Scientist: How does the starting minibinder sit on its target, the recombination-associated protein RdgC from Enterobacteriaceae?

Target: MFKHWKNITIYKLSREADLTHLEDKKKMILFTPCGSQDMAKFGFVSPFGDNSEVIAMHGNGFILVEAKRETKILPPPVIQRAIQEKIEKLEQEQARKLKKTEKDSLKDQVLHSLLPRAFSKFSVIQAIYDGSTKRIYINASARQAEDMLALMRKSLGSLPVVPLRALLNK

Starting design: MTLQDRFDDFIDLLLHIRDNPDLQPGSTVEVELKSGNEIRLHMTLDEGGIITLSVELLKPGNN

In silico complex, binder last:
Amino acid sequence: MFKHWKNITIYKLSREADLTHLEDKKKMILFTPCGSQDMAKFGFVSPFGDNSEVIAMHGNGFILVEAKRETKILPPPVIQRAIQEKIEKLEQEQARKLKKTEKDSLKDQVLHSLLPRAFSKFSVIQAIYDGSTKRIYINASARQAEDMLALMRKSLGSLPVVPLRALLNK
Amino acid sequence: MTLQDRFDDFIDLLLHIRDNPDLQPGSTVEVELKSGNEIRLHMTLDEGGIITLSVELLKPGNN
Repeated sequence: MFKHWKNITIYKLSREADLTHLEDKKKMILFTPCGSQDMAKFGFVSPFGDNSEVIAMHGNGFILVEAKRETKILPPPVIQRAIQEKIEKLEQEQARKLKKTEKDSLKDQVLHSLLPRAFSKFSVIQAIYDGSTKRIYINASARQAEDMLALMRKSLGSLPVVPLRALLNK
Repeated sequence: MTLQDRFDDFIDLLLHIRDNPDLQPGSTVEVELKSGNEIRLHMTLDEGGIITLSVELLKPGNN
């Protein structure tokens, strides 16, 4: 667990919330693999592994949840080459320059043809809720931590949090 | 080390983060967990004023 935690972003609840529902698999938005036209997928997995039905780990007033992200790898040079080839082919066939809107449409077509063939990269984000302090610790940069909070919020219905500030004058 | 033991060790780390008065933005502290793991924590503030911590395992505990 620690070996994968390089950055921790800290939040706190701004109002009372019941986070015991984090264990309720029926409420949690679960990870599913990318389909043929998906660029990315993000959802909860069991911290105990894919063979476990338990979606949260508990101990000493702490609750841990884990989310998995799948993102398709499409290098910009590969995309640009494919787009340019389609533009050149159509401009030659039609003996004219394509309009901007036509080029934008070809970009979409190229993406749709490449997505099913792209490899995926995977990452995990863990969040721990400390019931005694009402703090949420997320093993991610602030940008990626917001994605985890959004996933939790969609699953729970609400999650009123603010970032933890260094000067806690209250 | 079982999954529960790893979780307990992580809770121990979070208690150090919560309770260590020397852990302030811009500071670095080194802590030894009950497992024997030695950890370096460095606290920073990002552009949005959000507290983040860098976590580094200095020395694994004994098995």

Colleague: Every structure and binding effect here is computed, not measured. The binder's first helix lays Leu3, Phe7, Phe10, Ile11 and Leu14 across a largely hydrophobic target surface that includes Met57, Phe62 and Ile128. Binder Arg18 forms a salt bridge with target Asp130. In the binder's third strand, Ile51, Leu53 and Val55 make backbone hydrogen bonds with target Ile10, Ile8 and Lys6, respectively.

Scientist: Binder Leu15 rests on target Phe62, and binder Leu53 on target Ile8. What does swapping leucine 15 to methionine and leucine 53 to tryptophan do to the complex's strength?

Colleague: Nothing notable is predicted, so the start remains the running best. Methionine keeps the same partner, while tryptophan keeps the backbone bond and packs against target Ile10. The extra bulk seems tolerated.

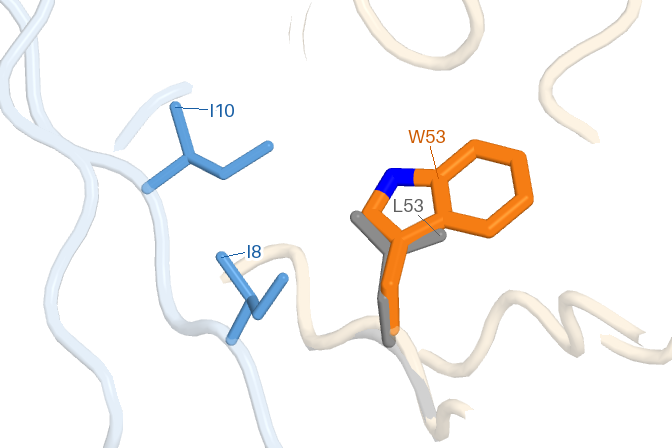
Leucine 53 to tryptophan near target Ile8 and Ile10, with the old side chain gray, the new one orange and target residues blue. Throughout, dashed lines are the polar contacts of just the one model drawn; the text counts only contacts that most of the models share.

Scientist: What would you expect from aspartate 9 to methionine with leucine 45 to glutamate? The aspartate touches target Phe2; the leucine, on the second strand, has no steady target partner.

Colleague: Expect much stronger binding, probably; this becomes the running best. Methionine lies against target Met1 and Phe2, and glutamate forms a salt bridge with target Arg165. Binder Thr52 also gains a hydrogen bond to target Thr9. Both nonpolar packing and charge pairing could help, but their shares cannot be separated.

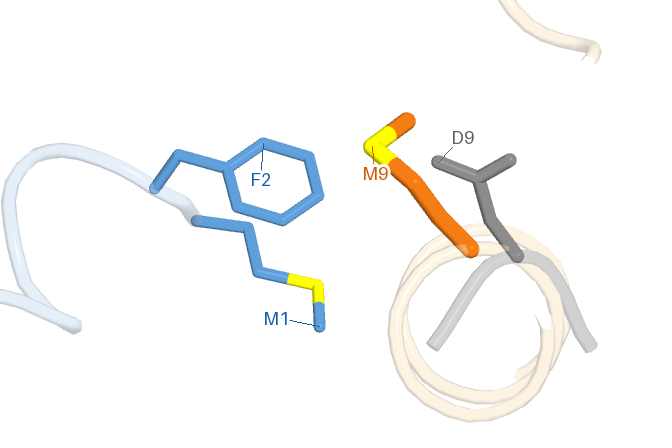
Aspartate 9 to methionine, beside target Met1 and Phe2.

Scientist: Binder Val55 sits against target Lys6 and Ile8. Briefly: valine 55 to serine and binding?

Colleague: Impairs it, in the prediction, so valine stays. Serine keeps the backbone bond and adds a hydrogen bond to the backbone of target Trp5, but loses valine's packing. The polar contact apparently cannot repay that loss.

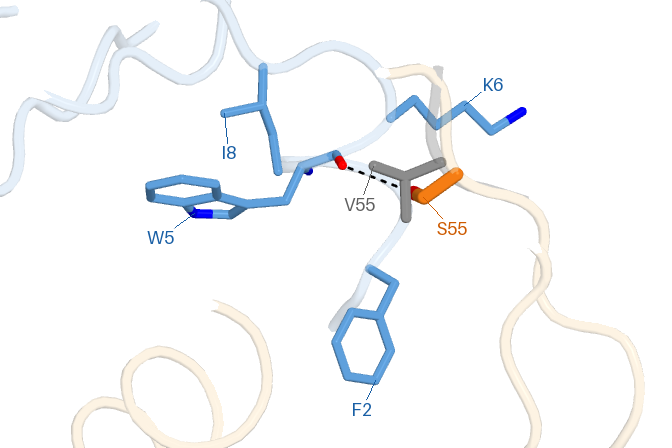
Valine 55 to serine, among target Phe2, Trp5, Lys6 and Ile8.

Scientist: Binder Phe7 contacts target Met57, His58, Gly59, Phe62 and Leu64, while binder Leu53 now leans on target Ile10. How does phenylalanine 7 to lysine with leucine 53 to arginine compare with the running best?

Colleague: It falls far short in predicted affinity and is dropped. No reliable bound arrangement emerges, so the new contacts are unknown. Putting charges into nonpolar sites is probably costly, though neither swap can be blamed alone.

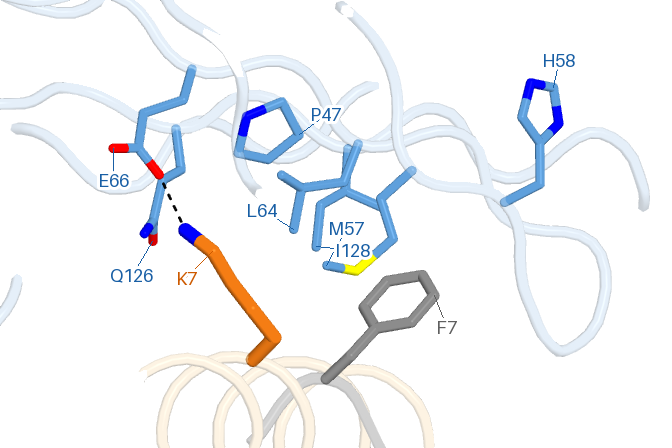
Phenylalanine 7 to lysine, with target Met57, His58, Leu64 and Ile128.

Scientist: What do leucine 13 to arginine and leucine 14 to glutamate do to the complex? The first leucine touches target Phe2, the second target Phe62, Ile128 and Tyr137.

Colleague: They greatly weaken it as modelled, and both leucines stay. The binder cannot be placed with confidence. Charged groups would likely have to shed water against these hydrophobic residues, with little in return.

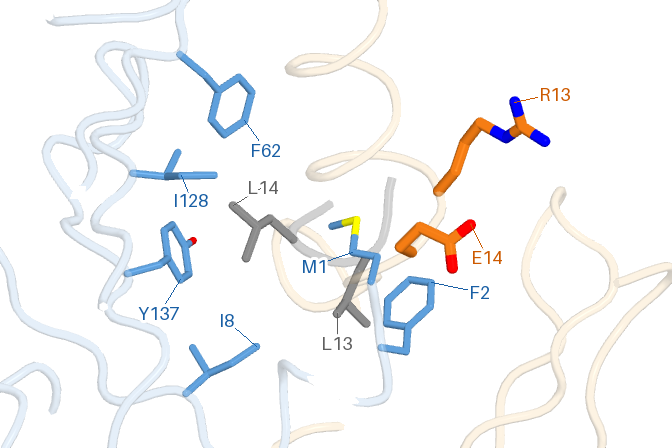
Leucine 13 to arginine and leucine 14 to glutamate, laid onto the earlier design's pose near target Phe2, Phe62, Ile128 and Tyr137.

Scientist: Binder Thr52 hydrogen-bonds to target Thr9. What would you expect from threonine 52 to asparagine?

Colleague: Expect weaker binding, likely, so threonine is kept. Asparagine finds no lasting partner, and binder Asn37 loses contact with target Phe2. Threonine's branched shape favors strands and may position its hydroxyl in a way the amide cannot copy.

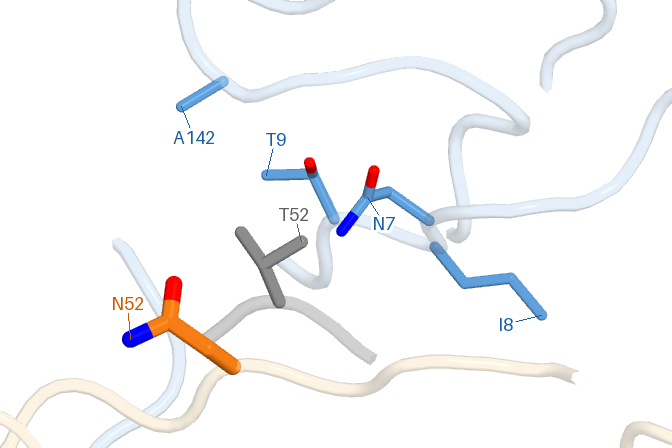
Threonine 52 to asparagine, near target Asn7, Ile8 and Thr9.

Scientist: In the helix, binder Gln4 touches target Met57. Briefly: glutamine 4 to phenylalanine?

Colleague: No real effect on predicted binding, and glutamine stays. The ring meets target Phe48 instead, perhaps trading one contact for another of similar worth.

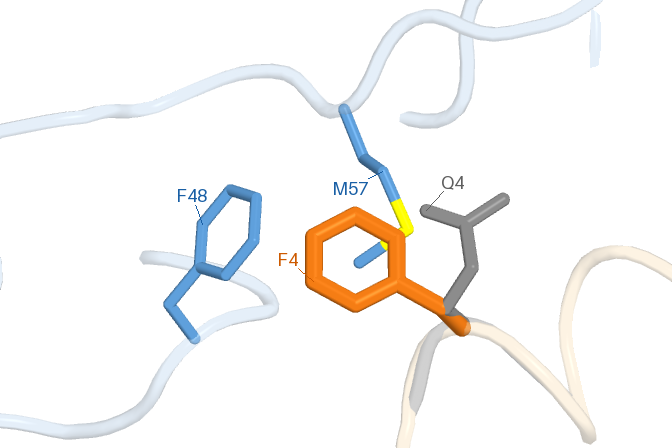
Glutamine 4 to phenylalanine, beside target Phe48 and Met57.

Scientist: How does glutamate 45 to lysine with leucine 53 to isoleucine compare in affinity? The glutamate pairs with target Arg165, and the leucine touches target Ile10.

Colleague: It is predicted to fall short of the running best and is set aside. Isoleucine preserves leucine's contacts, but lysine loses the salt bridge and only grazes the arginine. Charge reversal is the likelier cause, although this variant does not isolate it.

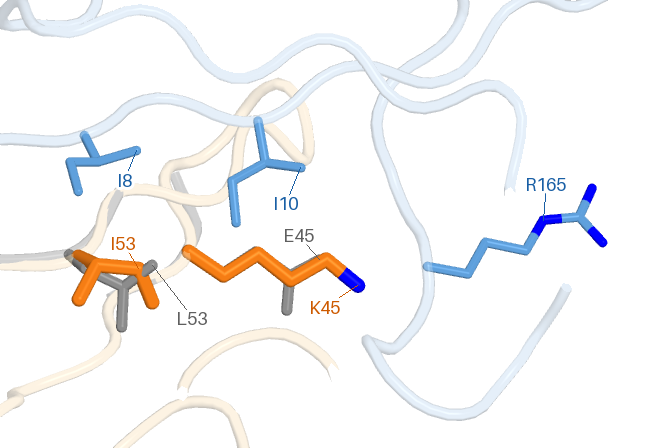
Leucine 53 to isoleucine and glutamate 45 to lysine, with target Ile8, Ile10 and Arg165.

Scientist: Binder Met9 covers target Met1 and Phe2. What does methionine 9 to isoleucine do to the complex's strength?

Colleague: Nothing notable, as computed, so methionine remains. Isoleucine keeps only target Phe2, suggesting that touching both is unnecessary.

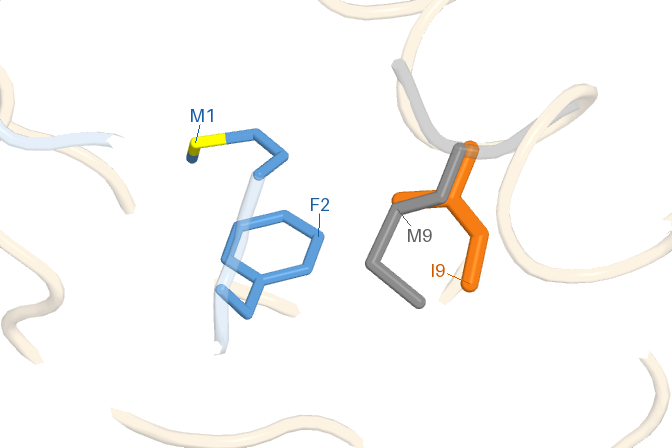
Methionine 9 to isoleucine, beside target Met1 and Phe2.

Scientist: What would you expect from glutamine 4 to methionine with isoleucine 17 to tryptophan? The glutamine meets target Met57; the isoleucine, also helical, just brushes target Ile8, Ile10 and Tyr137.

Colleague: Expect much weaker binding, likely; neither swap is kept. Methionine retains glutamine's partner, and tryptophan presses against target Ile10, Arg135, Tyr137 and Leu164. But the binder loses Glu45's salt bridge, Thr52's hydrogen bond and Leu14's contact with target Phe62. The large ring may make room for itself by displacing useful interactions.

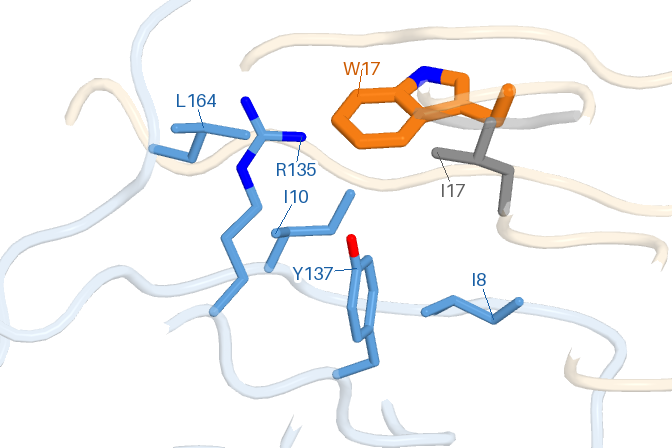
Isoleucine 17 to tryptophan, among target Ile10, Arg135, Tyr137 and Leu164.

Scientist: Back to binder Met9, against target Met1 and Phe2. Briefly: methionine 9 to leucine?

Colleague: No appreciable effect on modelled binding, so methionine stays. Leucine keeps only target Met1. With isoleucine behaving similarly, the exact nonpolar shape seems unimportant here.

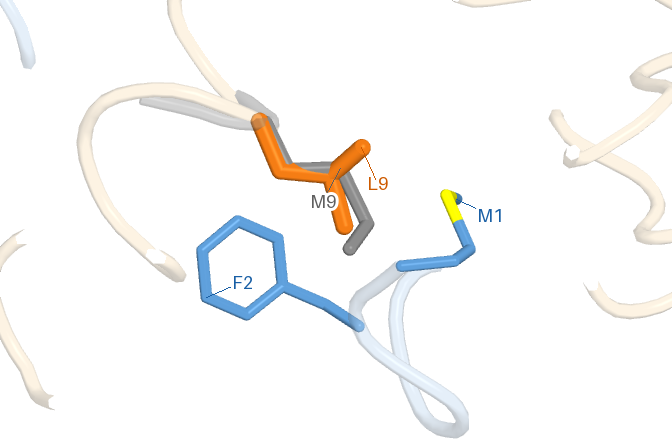
Methionine 9 to leucine, beside target Met1 and Phe2.

Scientist: Binder Leu15 now only skims target Phe62, and binder Leu53 rests on target Ile10. How does leucine 15 to arginine with leucine 53 to valine compare?

Colleague: It outperforms the running best in predicted affinity and replaces it. Arginine lightly brushes target Asn60 and Phe62. Valine keeps the backbone bond without leucine's packing, and binder Leu57 gains contact with target Phe2. These contacts do not clearly explain the gain. Arginine may suit the exposed rim, or valine may steady the strand.

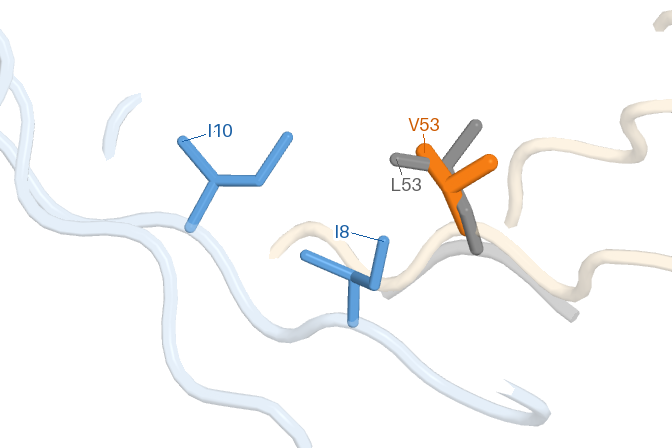
Leucine 53 to valine, near target Ile8 and Ile10.

Scientist: What do glutamine 4 to isoleucine and valine 53 to aspartate do to the complex? The glutamine now scarcely reaches target Met57, and the valine's backbone bonds to target Ile8.

Colleague: They are predicted to weaken it greatly and are dropped. There is no dependable placement to inspect. I suspect aspartate, which suits strands poorly and brings charge to a nonpolar neighborhood, but the swaps are not separated.

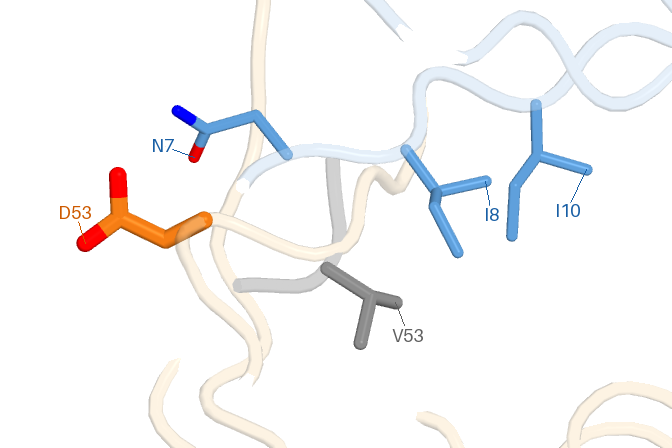
Valine 53 to aspartate, laid onto the earlier design's pose near target Asn7, Ile8 and Ile10.

Scientist: Binder Ile11 contacts target Phe62, and binder Ser54 grazes target Lys6 and Asn7. What would you expect from isoleucine 11 to valine with serine 54 to glutamate?

Colleague: Expect roughly unchanged binding; the running best stands. Valine still reaches the ring, and glutamate makes only glancing contact, with no salt bridge to the lysine. A nearby opposite charge does not guarantee a pairing.

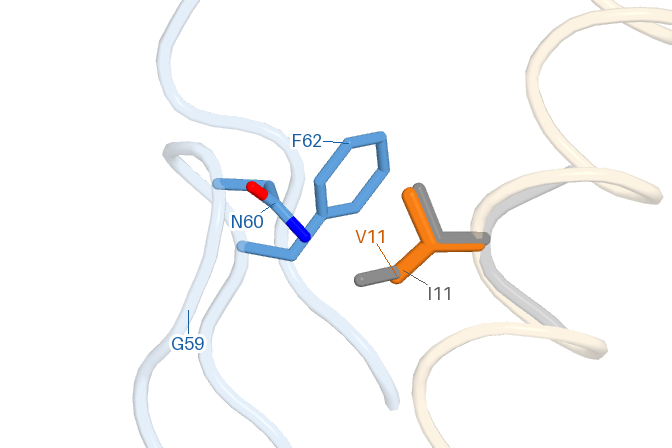
Isoleucine 11 to valine, near target Gly59, Asn60 and Phe62.

Scientist: Binder Leu3 touches target Phe48 and Met57, and binder Val55 now meets target Phe2, Trp5 and Ile8. Briefly: leucine 3 to tyrosine with valine 55 to isoleucine?

Colleague: No clear effect on computed binding, so neither is adopted. Tyrosine lies over target Pro47, Phe48 and Gly49, while isoleucine preserves valine's contacts. Both sites seem to have room to spare.

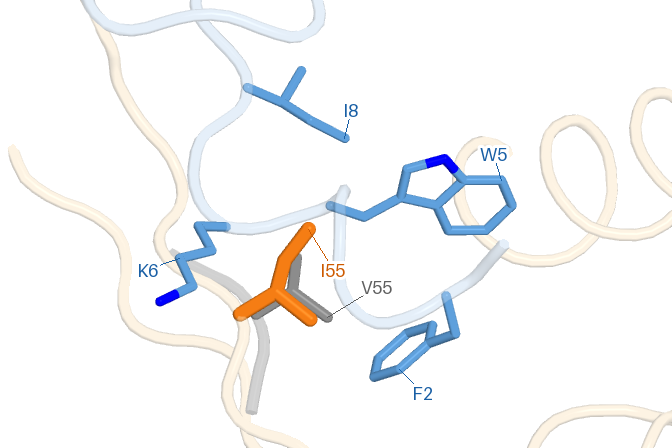
Valine 55 to isoleucine, among target Phe2, Trp5, Lys6 and Ile8.

Scientist: Binder Phe10 lies against target Trp5 and Ile128. How does phenylalanine 10 to threonine compare with the running best?

Colleague: It comes out ahead in predicted affinity and is carried forward. Threonine keeps both partners, while binder Phe7 leaves target Gly59 and gains target Ile128. A smaller residue may let the neighboring ring settle more comfortably.

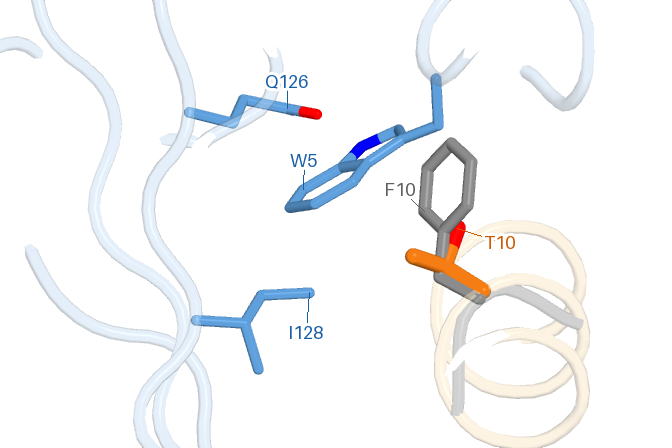
Phenylalanine 10 to threonine, near target Trp5, Gln126 and Ile128.

Scientist: What do threonine 10 to valine and serine 54 to alanine do to the complex's strength? The threonine touches target Trp5 and Ile128; the serine skims target Lys6 and Asn7.

Colleague: Nothing notable is predicted, and the running best holds. Both replacements keep those contacts. Valine resembles threonine in shape, so compactness probably matters more than the hydroxyl.

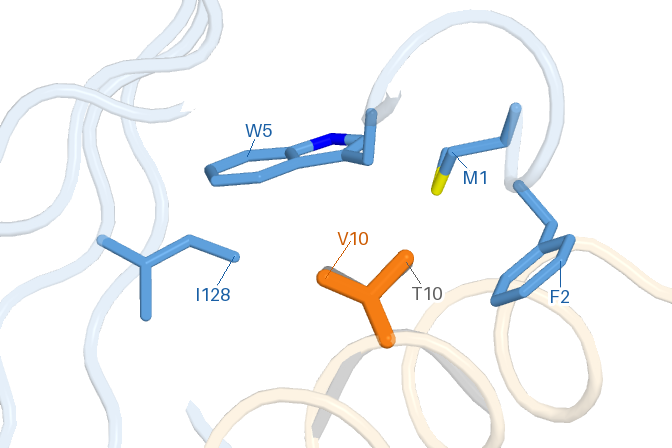
Threonine 10 to valine, with target Met1, Phe2, Trp5 and Ile128.

Scientist: Binder Ile17 brushes target Ile8, Ile10 and Tyr137, and binder Val55 now rests on target Phe2 and Lys6. What would you expect from isoleucine 17 to valine with valine 55 to phenylalanine?

Colleague: Expect about the same binding, so neither is kept. The new valine makes little contact. Phenylalanine keeps the backbone bond and lies against target Lys6 and Ile8. The helix gains contacts with target Phe2, but binder Leu14 loses target Phe62, so the changes may cancel.

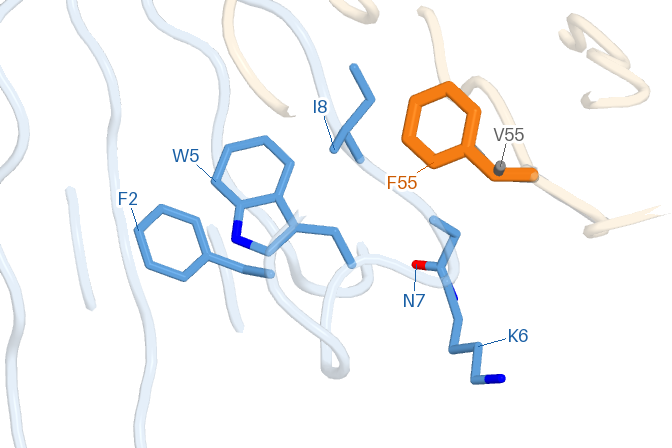
Valine 55 to phenylalanine, among target Phe2, Trp5, Lys6 and Ile8.

Scientist: Binder Val53 bonds to target Ile8 through its backbone. Briefly: valine 53 to isoleucine?

Colleague: No meaningful effect on predicted binding, and valine stays. Isoleucine keeps the bond and reaches target Ile10, a contact that apparently adds little.

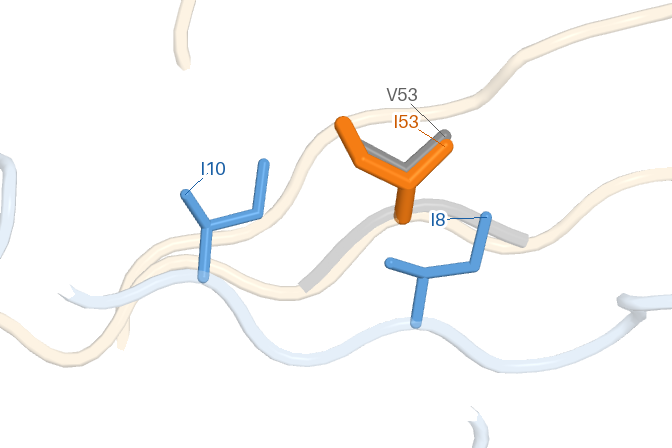
Valine 53 to isoleucine, near target Ile8 and Ile10.

Scientist: Which design is best overall?

Colleague: The one combining aspartate 9 to methionine, phenylalanine 10 to threonine, leucine 15 to arginine, leucine 45 to glutamate and leucine 53 to valine. Its predicted binding is far better than the start's, and its interface is modelled with confidence.

Final design: MTLQDRFDMTIDLLRHIRDNPDLQPGSTVEVELKSGNEIRLHMTEDEGGIITVSVELLKPGNN

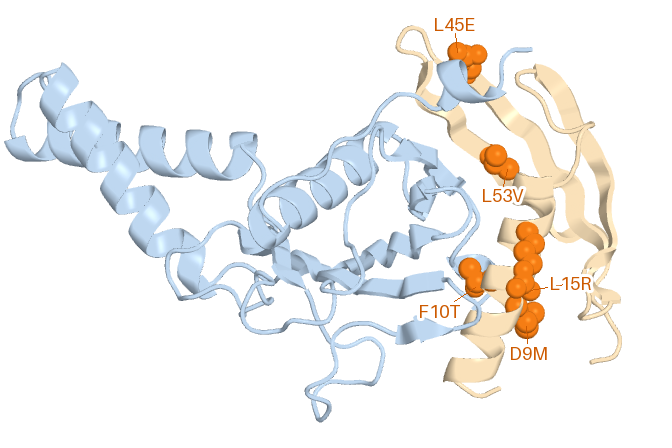
The whole final complex, with the target pale blue, the binder pale orange and side chains that differ from the start as orange spheres.

Scientist: What does this target want from a binder?

Colleague: The predictions favor a hydrophobic helix face beside a strand that pairs with the target's backbone. On the binder's helix, that means Phe7 and Leu14 against the patch around target Phe62 and Ile128, compact threonine or valine at 10, and Arg18 paired with target Asp130, though no variant probes that pair. Methionine, isoleucine and leucine serve alike at binder position 9, which has no steady contact in the final model.

On the binder's strands, they favor backbone bonds from 51, 53 and 55, with threonine at 52, valine or isoleucine at 53 and a nonpolar side chain at 55, plus glutamate at 45 facing target Arg165.

They disfavor serine at binder position 55 and asparagine at 52. On the evidence of paired swaps, they also argue against charges at 7, 13, 14 and 53, lysine at 45, and a bulky ring at 17.